# Fitting an antibody to an acidic helical face of a DUF5076 protein

The site posed a mixed chemical problem. Its helices and loops were rich in carboxylates, which are costly to bury without a partner, yet among them lay aromatic and aliphatic side chains that offered nonpolar contact. The target was a DUF5076 domain-containing protein from Geodermatophilaceae, possibly a single domain of it, and the binder was an antibody Fv. All structures and binding outcomes here were predictions, with no affinity measurements behind them.

Target: MASGEYKIKLSRDVGLVLFEWLVQHHEEDWAGVPFTHPGELGALALLTGALEKTMVESFDPRYNELLSAARDRLAPEIEPGQE

Starting antibody: VH: QVQLVQSGAEVKKPGASVKVSCKVSGYDFTKYSTHWVRQAPGKGLEWMGGFLLFNPAVIYAQKFQGRVTMTEDTSTDTAYMELSSLRSEDTAVYYCATVGKRKRSRGHFDPWGRGTLVTVSS VL: QSALTQPPSASGSPGQSVTISCTGTSSDIGNNNYISWYQQHPGKAPKLMIYEVSKRASGVPDRFSGSKSGNTASLTVSGLQAEDEADYYCSSSTRFGYNAVFGTGTKVTVL

Modelled complex:
Amino acid sequence: MASGEYKIKLSRDVGLVLFEWLVQHHEEDWAGVPFTHPGELGALALLTGALEKTMVESFDPRYNELLSAARDRLAPEIEPGQE
Amino acid sequence: QVQLVQSGAEVKKPGASVKVSCKVSGYDFTKYSTHWVRQAPGKGLEWMGGFLLFNPAVIYAQKFQGRVTMTEDTSTDTAYMELSSLRSEDTAVYYCATVGKRKRSRGHFDPWGRGTLVTVSS
Amino acid sequence: QSALTQPPSASGSPGQSVTISCTGTSSDIGNNNYISWYQQHPGKAPKLMIYEVSKRASGVPDRFSGSKSGNTASLTVSGLQAEDEADYYCSSSTRFGYNAVFGTGTKVTVL
């Protein structure tokens, strides 16, 4: 079986915005997500847990403020559907 | 319905350890994270720690780090809290409580076990 | 160790309203919406009444309401009934329930 690891550097903004998106889908039992294989859900679940444990924001009472600021900083460069 | 069934009352001497159990029934144990909260007689509630929602790790309140261990046995759906080096001020009712993984179950504890009285006296 | 400050007691006659305050820091209350209220009858475990400042838990009647202004959260019990006589604790936690801080508790008496 495979045993290597990849190391990826994410800015705190990218990590936080991605983490919240993963959490929200987890909260909805991934309803409406077009998985093609159940391994994808497994990968997303493991990624969510890794981000949770790694990110200090997970344990910060100001989570929503930090998230809102991170979203605003990223949004001007990659807003989906804005044309 | 989720129910949390806790082990019975215990009497301990200072310096001993206690291990309280909390069996989860009526629900999938993997959909909730177990936390522990204590209440000294006539006093308020104090959070001790619990399992992370999306990672199998445990976070402890700073006050208890080094003295508390929280574990779980998924084969019996039972969570455990062990507190060592007991002092008289550790006399309290110890509650297990859950934080759910669904959006309306986070940031708060629901449901709670009925509590386990631990009395520490010489 | 920080606790959220509540009045030690409050009282009202049946049918009246009682409001309980819960005061903390900007981190615990002002800038934090993970504020909950628990009811505890003598000898019983706490029961969740309100979460996320103002949302009622399942089965909790709408005479229980929550709000927040500045660094103070409030629980209001309107139409006071005998079974509302209990201790009430506020709580401030993180989005995921970690690092919860509880209030000092308020004993509500129905006269």

Numbering runs sequentially along each chain. Antibody residues carry HC (heavy chain) or LC (light chain), and unprefixed residues belong to the target. Each variant was compared with the template, the best design up to that point.

## LC T94H

LC T94H was predicted to be harmful. The threonine, in CDR-L3, had rested against F59, D60 and P61. With histidine the complex could not be placed reliably, so crowding by the larger ring was only a possible cause.

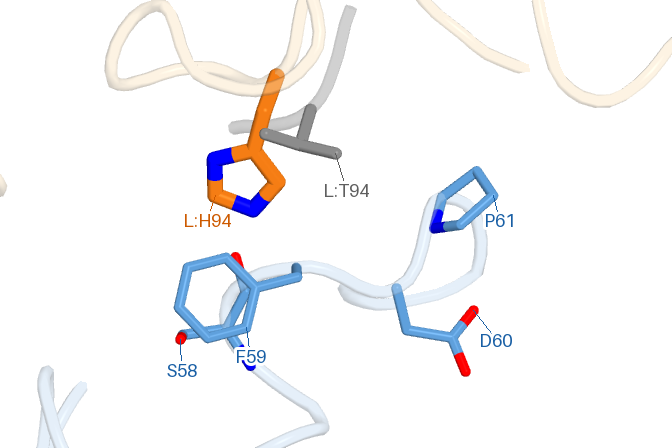
LC T94H beside target S58, F59, D60 and P61, with the old side chain gray, the new one orange and the target blue. The close-ups each come from a single predicted structure, whose polar contacts are dashed; the text goes by what most predictions agree on, which may be fewer bonds.

## HC N55R

Predicted binding was weaker with HC N55R. This CDR-H2 asparagine had hydrogen-bonded to the G49 backbone and lain against G49 and K53, while its own backbone bonded to E52. The variant's placement was uncertain, but a long cation near K53 seemed a poor substitute for a short amide.

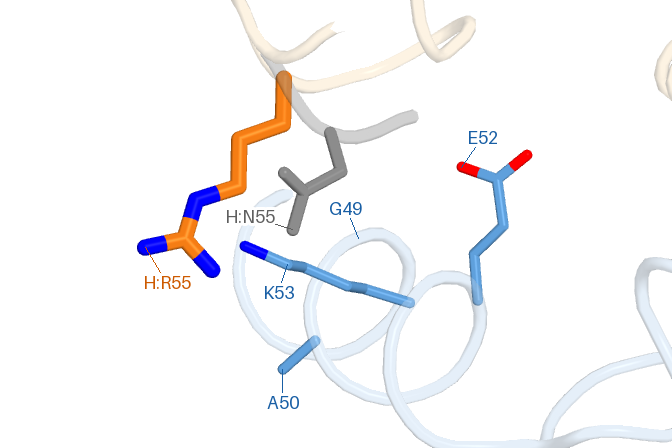
HC N55R, laid onto the template's pose, near target G49, A50, E52 and K53.

## HC F54E + HC R102Y + LC R95I

This trio was predicted to destabilize the complex greatly. HC F54 had nestled among V23, H26, T48 and E52. HC R102 in CDR-H3 had paired with D29, and LC R95 in CDR-L3 with E20 and E27. No dependable structure emerged. Adding an acid and removing cations plausibly clashed with this acidic face, though no swap could be singled out.

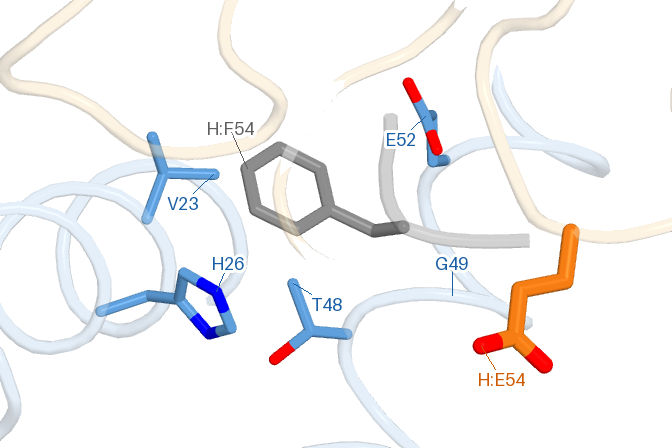
HC F54E, laid onto the template's pose, among target V23, H26, T48, G49 and E52.

## HC L52G + HC N55R + HC K101S

Predicted affinity decreased sharply with these swaps, and the binding geometry became unclear. HC L52 in CDR-H2 had covered E52, K53 and F59, which glycine had no side chain to do, whereas HC K101 had only grazed H26 and E27. HC N55R had already been unfavorable alone.

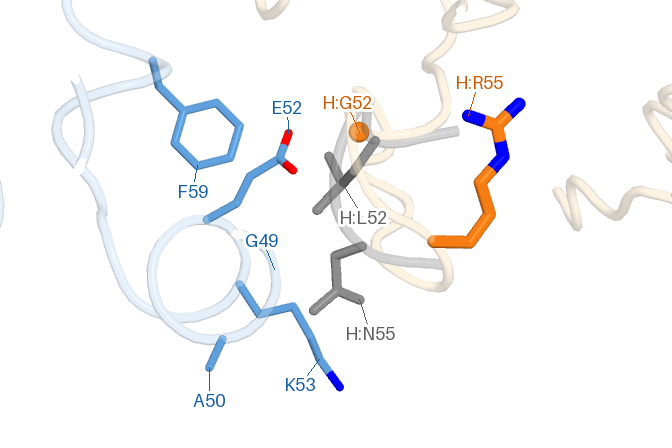
HC N55R and HC L52G with target G49, A50, E52, K53 and F59.

## HC A57V + LC N33K

Together these swaps were predicted to be helpful, and the variant became the template. In CDR-L1, LC K33 reached N64, where the asparagine had made no lasting contact. In CDR-H2, HC V57 gave up the alanine's contact with K53.

Elsewhere, HC N55 gained a hydrogen bond to E52 and LC T94 one to the S58 backbone, while HC L52 left K53 and LC Y34 left N64. The benefit may have come from this resettling, but neither swap was tested alone.

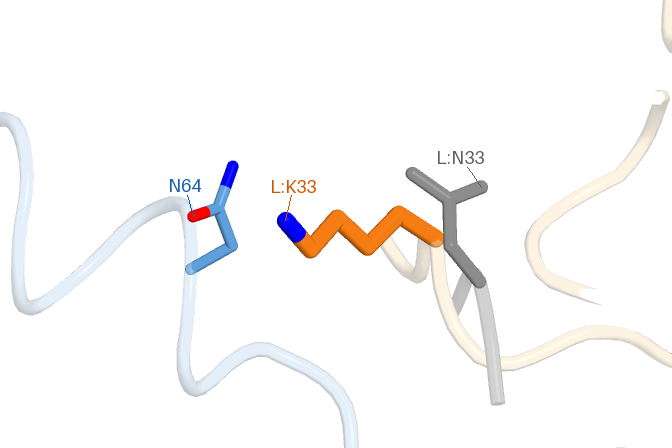
LC N33K beside target N64.

## HC F54Y + LC S93W + LC R95H

This combination was computed to be strongly unfavorable and gave no trustworthy placement. It added a hydroxyl to the HC F54 ring between V23 and T48, and put a bulky indole where LC S93 had just brushed P61. It also replaced the arginine bridging E20 and E27 with a shorter, mostly neutral histidine. Any of these could have contributed.

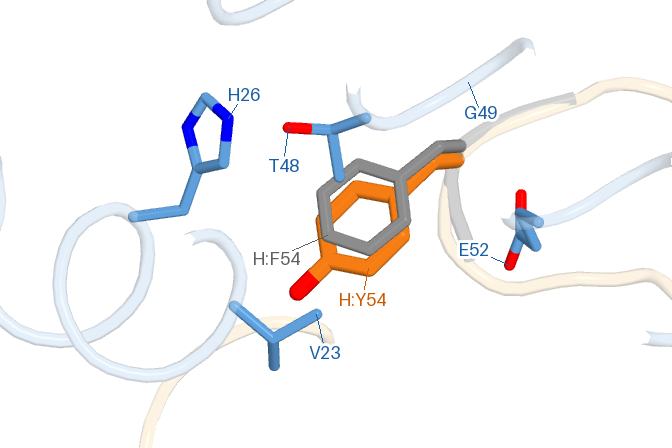
HC F54Y among target V23, H26, T48, G49 and E52.

## HC L53S

HC L53S made predicted binding much weaker and left the docking uncertain. The leucine had bonded to E52 through its backbone, which serine could also do, so the contacts did not explain the loss. The side chain may have helped to shape CDR-H2.

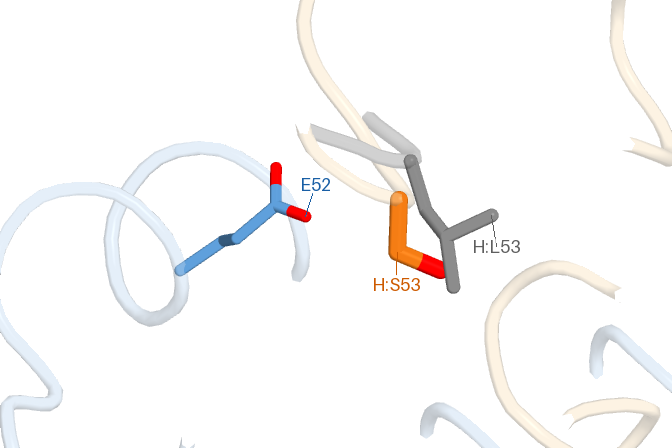
HC L53S, laid onto the template's pose, beside target E52.

## HC F54Y + LC N31L

The pair was predicted to be very harmful, and no reliable complex was obtained. Leucine placed a nonpolar group where LC N31, in CDR-L1, had met the charged E65. HC F54Y again put a hydroxyl into a partly nonpolar pocket, but its own effect was never isolated.

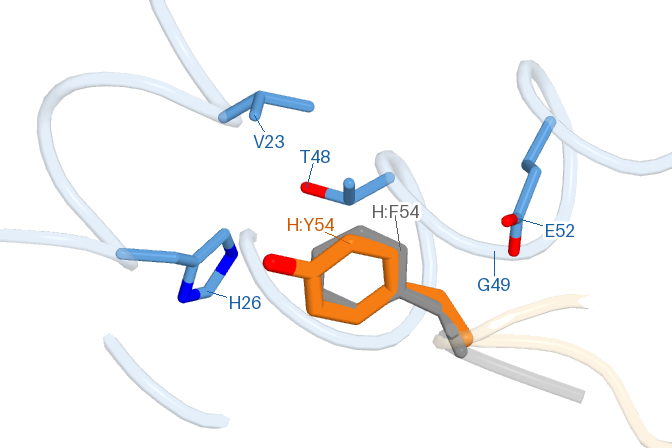
HC F54Y with target V23, H26, T48, G49 and E52.

## HC L53W

With HC L53W, predicted affinity decreased steeply. The leucine's backbone bond to E52 offered no explanation, and the variant's orientation was unresolved. The indole may have been hard to accommodate in this template.

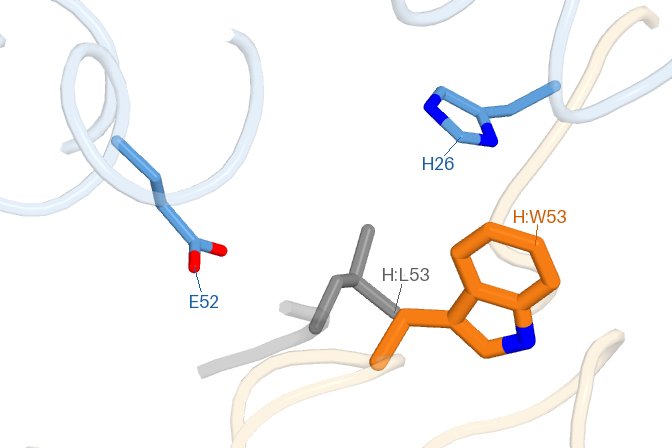
HC L53W, laid onto the template's pose, near target H26 and E52.

## LC N31H + LC N32Y + LC N99K

These swaps were predicted to destabilize the complex severely. LC N31 had touched E65, LC N32 had leaned on P61, and LC N99 in CDR-L3 had hydrogen-bonded to the F59 backbone. Larger side chains may have upset this close fit, although the model was too uncertain to show how.

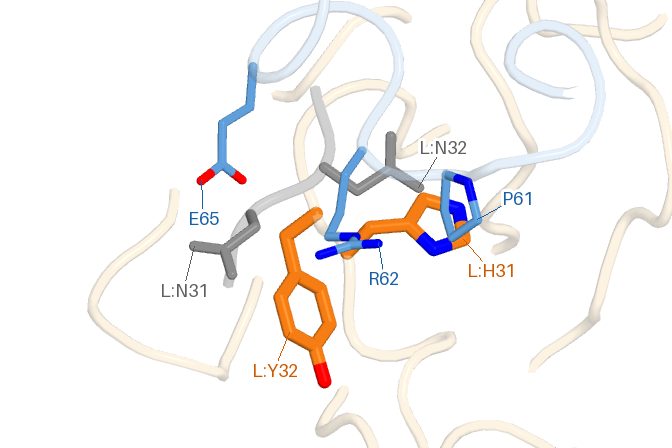
LC N31H and LC N32Y, laid onto the template's pose, near target P61, R62 and E65.

## HC R106D

HC R106D was computed to be favorable and was carried forward. The CDR-H3 arginine had formed salt bridges with E20 and E27, whereas the aspartate sat near the like charge of E27, so the contacts did not account for the gain. One possibility was that the cation-rich loop settled better with less positive charge.

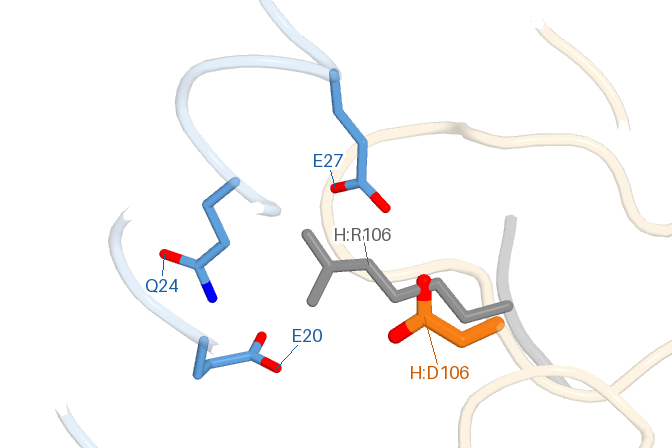
HC R106D with target E20, Q24 and E27.

## LC D28A + LC Y34I + LC N99L

Predicted binding was far weaker for this variant. LC Y34 in CDR-L1 had lain against Y63, but isoleucine only skimmed N64. Leucine could not make the side-chain hydrogen bond from LC N99 to the F59 backbone, and alanine lost the marginal contact of LC D28 with P61. LC K33 also left N64 and LC T94 left D60, suggesting a broadly loosened light chain.

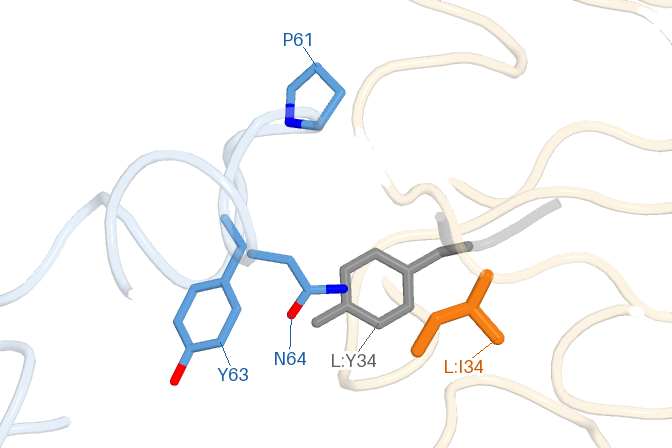
LC Y34I near target P61, Y63 and N64.

## LC Y34N

LC Y34N alone was predicted to be harmful. Like isoleucine, asparagine lost Y63 and scarcely reached N64. Since both polar and nonpolar replacements fell short, the size and flat surface of the ring probably mattered.

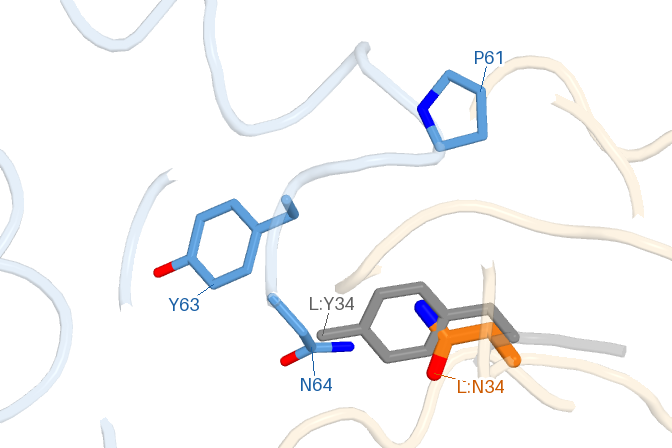
LC Y34N near target P61, Y63 and N64.

## HC I59V + LC S27F + LC R95I

Predicted affinity decreased with this set. HC V59 kept the isoleucine's contact with F59, and LC F27 settled on P61, which serine had only grazed. LC I95 lay against S58 and Y63 but gave up the salt bridges to E20 and E27, a plausible cost.

New hydrogen bonds from HC R104 to E27 and LC Y34 to N64 came with lost packing by HC L52, LC Y34 and LC T94, so the cause could not be pinned down.

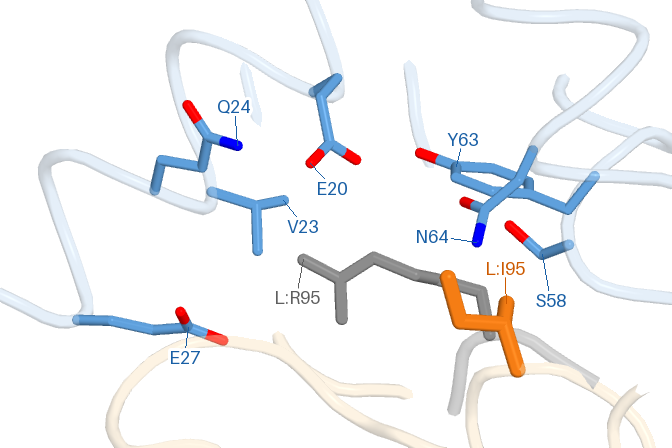
LC R95I with target E20, V23, Q24, E27, S58, Y63 and N64.

## HC L53W + HC G100S + LC N31K

These swaps were predicted to stabilize the complex, and the variant became the template. HC W53 kept the backbone bond to E52 and spread its ring over V23 and E27. LC K31 lay along R62 and E65, which asparagine had only brushed. HC position 100 made no steady contact before or after. HC R102 gained a salt bridge with D29 and HC R104 one with E28, while LC S27 met R62 and HC L52 left F59.

HC L53W alone had been very unfavorable in an earlier template. Its effect therefore seemed to depend on context, perhaps on the accompanying swaps or the inherited HC R106D.

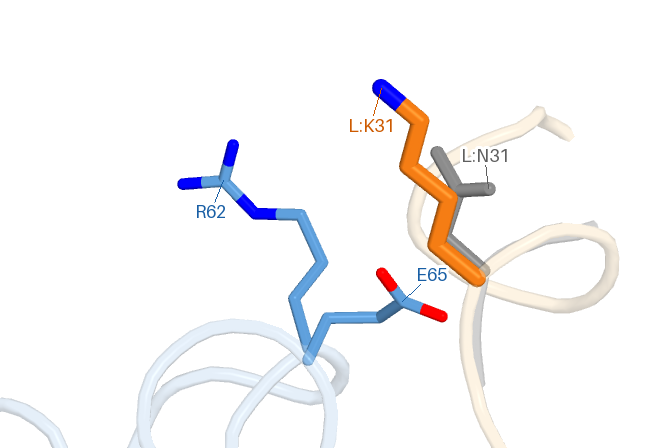
LC N31K beside target R62 and E65.

## HC R102L + LC T94D

This pair was computed to be highly unfavorable. HC L102 lost the salt bridge with D29 and hardly reached E27. LC D94 lost the threonine's bond to the S58 backbone and its seat on F59, D60 and P61, retaining only a glancing contact with F59. Repulsion from D60 may have contributed. HC N55, HC S105 and LC S27 also lost contacts, and added packing by HC L52, LC R95 and LC F96 did not compensate.

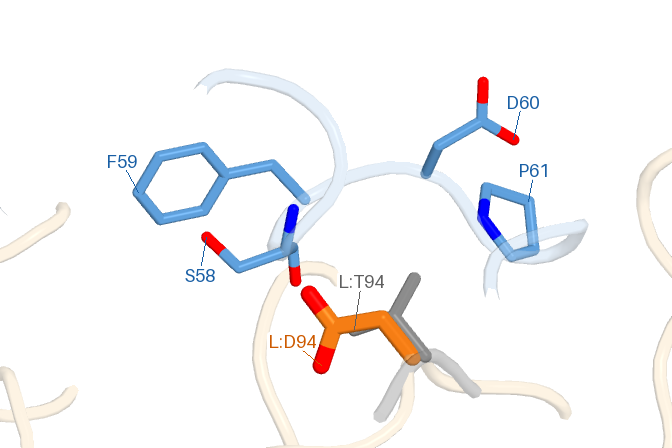
LC T94D with target S58, F59, D60 and P61.

## The resulting antibody

The best design carried HC L53W + HC A57V + HC G100S + HC R106D + LC N31K + LC N33K. Its predicted binding was far stronger than the starting antibody's, and its interface was modelled with confidence.

Final antibody: VH: QVQLVQSGAEVKKPGASVKVSCKVSGYDFTKYSTHWVRQAPGKGLEWMGGFLWFNPVVIYAQKFQGRVTMTEDTSTDTAYMELSSLRSEDTAVYYCATVSKRKRSDGHFDPWGRGTLVTVSS VL: QSALTQPPSASGSPGQSVTISCTGTSSDIGKNKYISWYQQHPGKAPKLMIYEVSKRASGVPDRFSGSKSGNTASLTVSGLQAEDEADYYCSSSTRFGYNAVFGTGTKVTVL

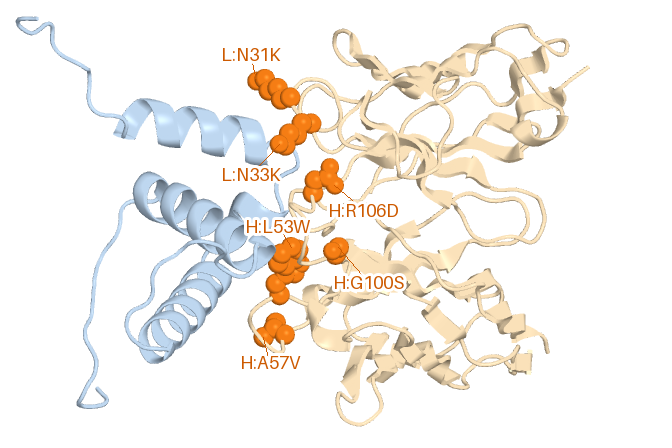
The final complex, with the target pale blue, the antibody pale orange and the side chains changed from the start as orange spheres.

## What this target wanted

The predictions favored aromatic cover around V23, supplied by HC F54, LC F96 and, in the final context, HC W53. They also favored a ring at LC Y34 against Y63. Small neutral polar side chains suited the exposed backbone: HC N55 at G49, LC T94 at S58 and LC N99 at F59.

The favored design met the acids with well-placed cations: LC R95 at E20 and E27, HC R104 at E28, and HC R102 and HC K31 at D29. Lysines at LC 31 and LC 33 lay along R62, N64 and E65. Positive charge was not preferred everywhere, since aspartate outperformed arginine at HC 106.

The single swaps argued against histidine at LC 94, arginine at HC 55, serine at HC 53 and asparagine at LC 34. Less directly, the combined swaps argued against altering HC F54, LC R95, LC N99 or HC R102, and against placing an acid at LC 94 beside D60.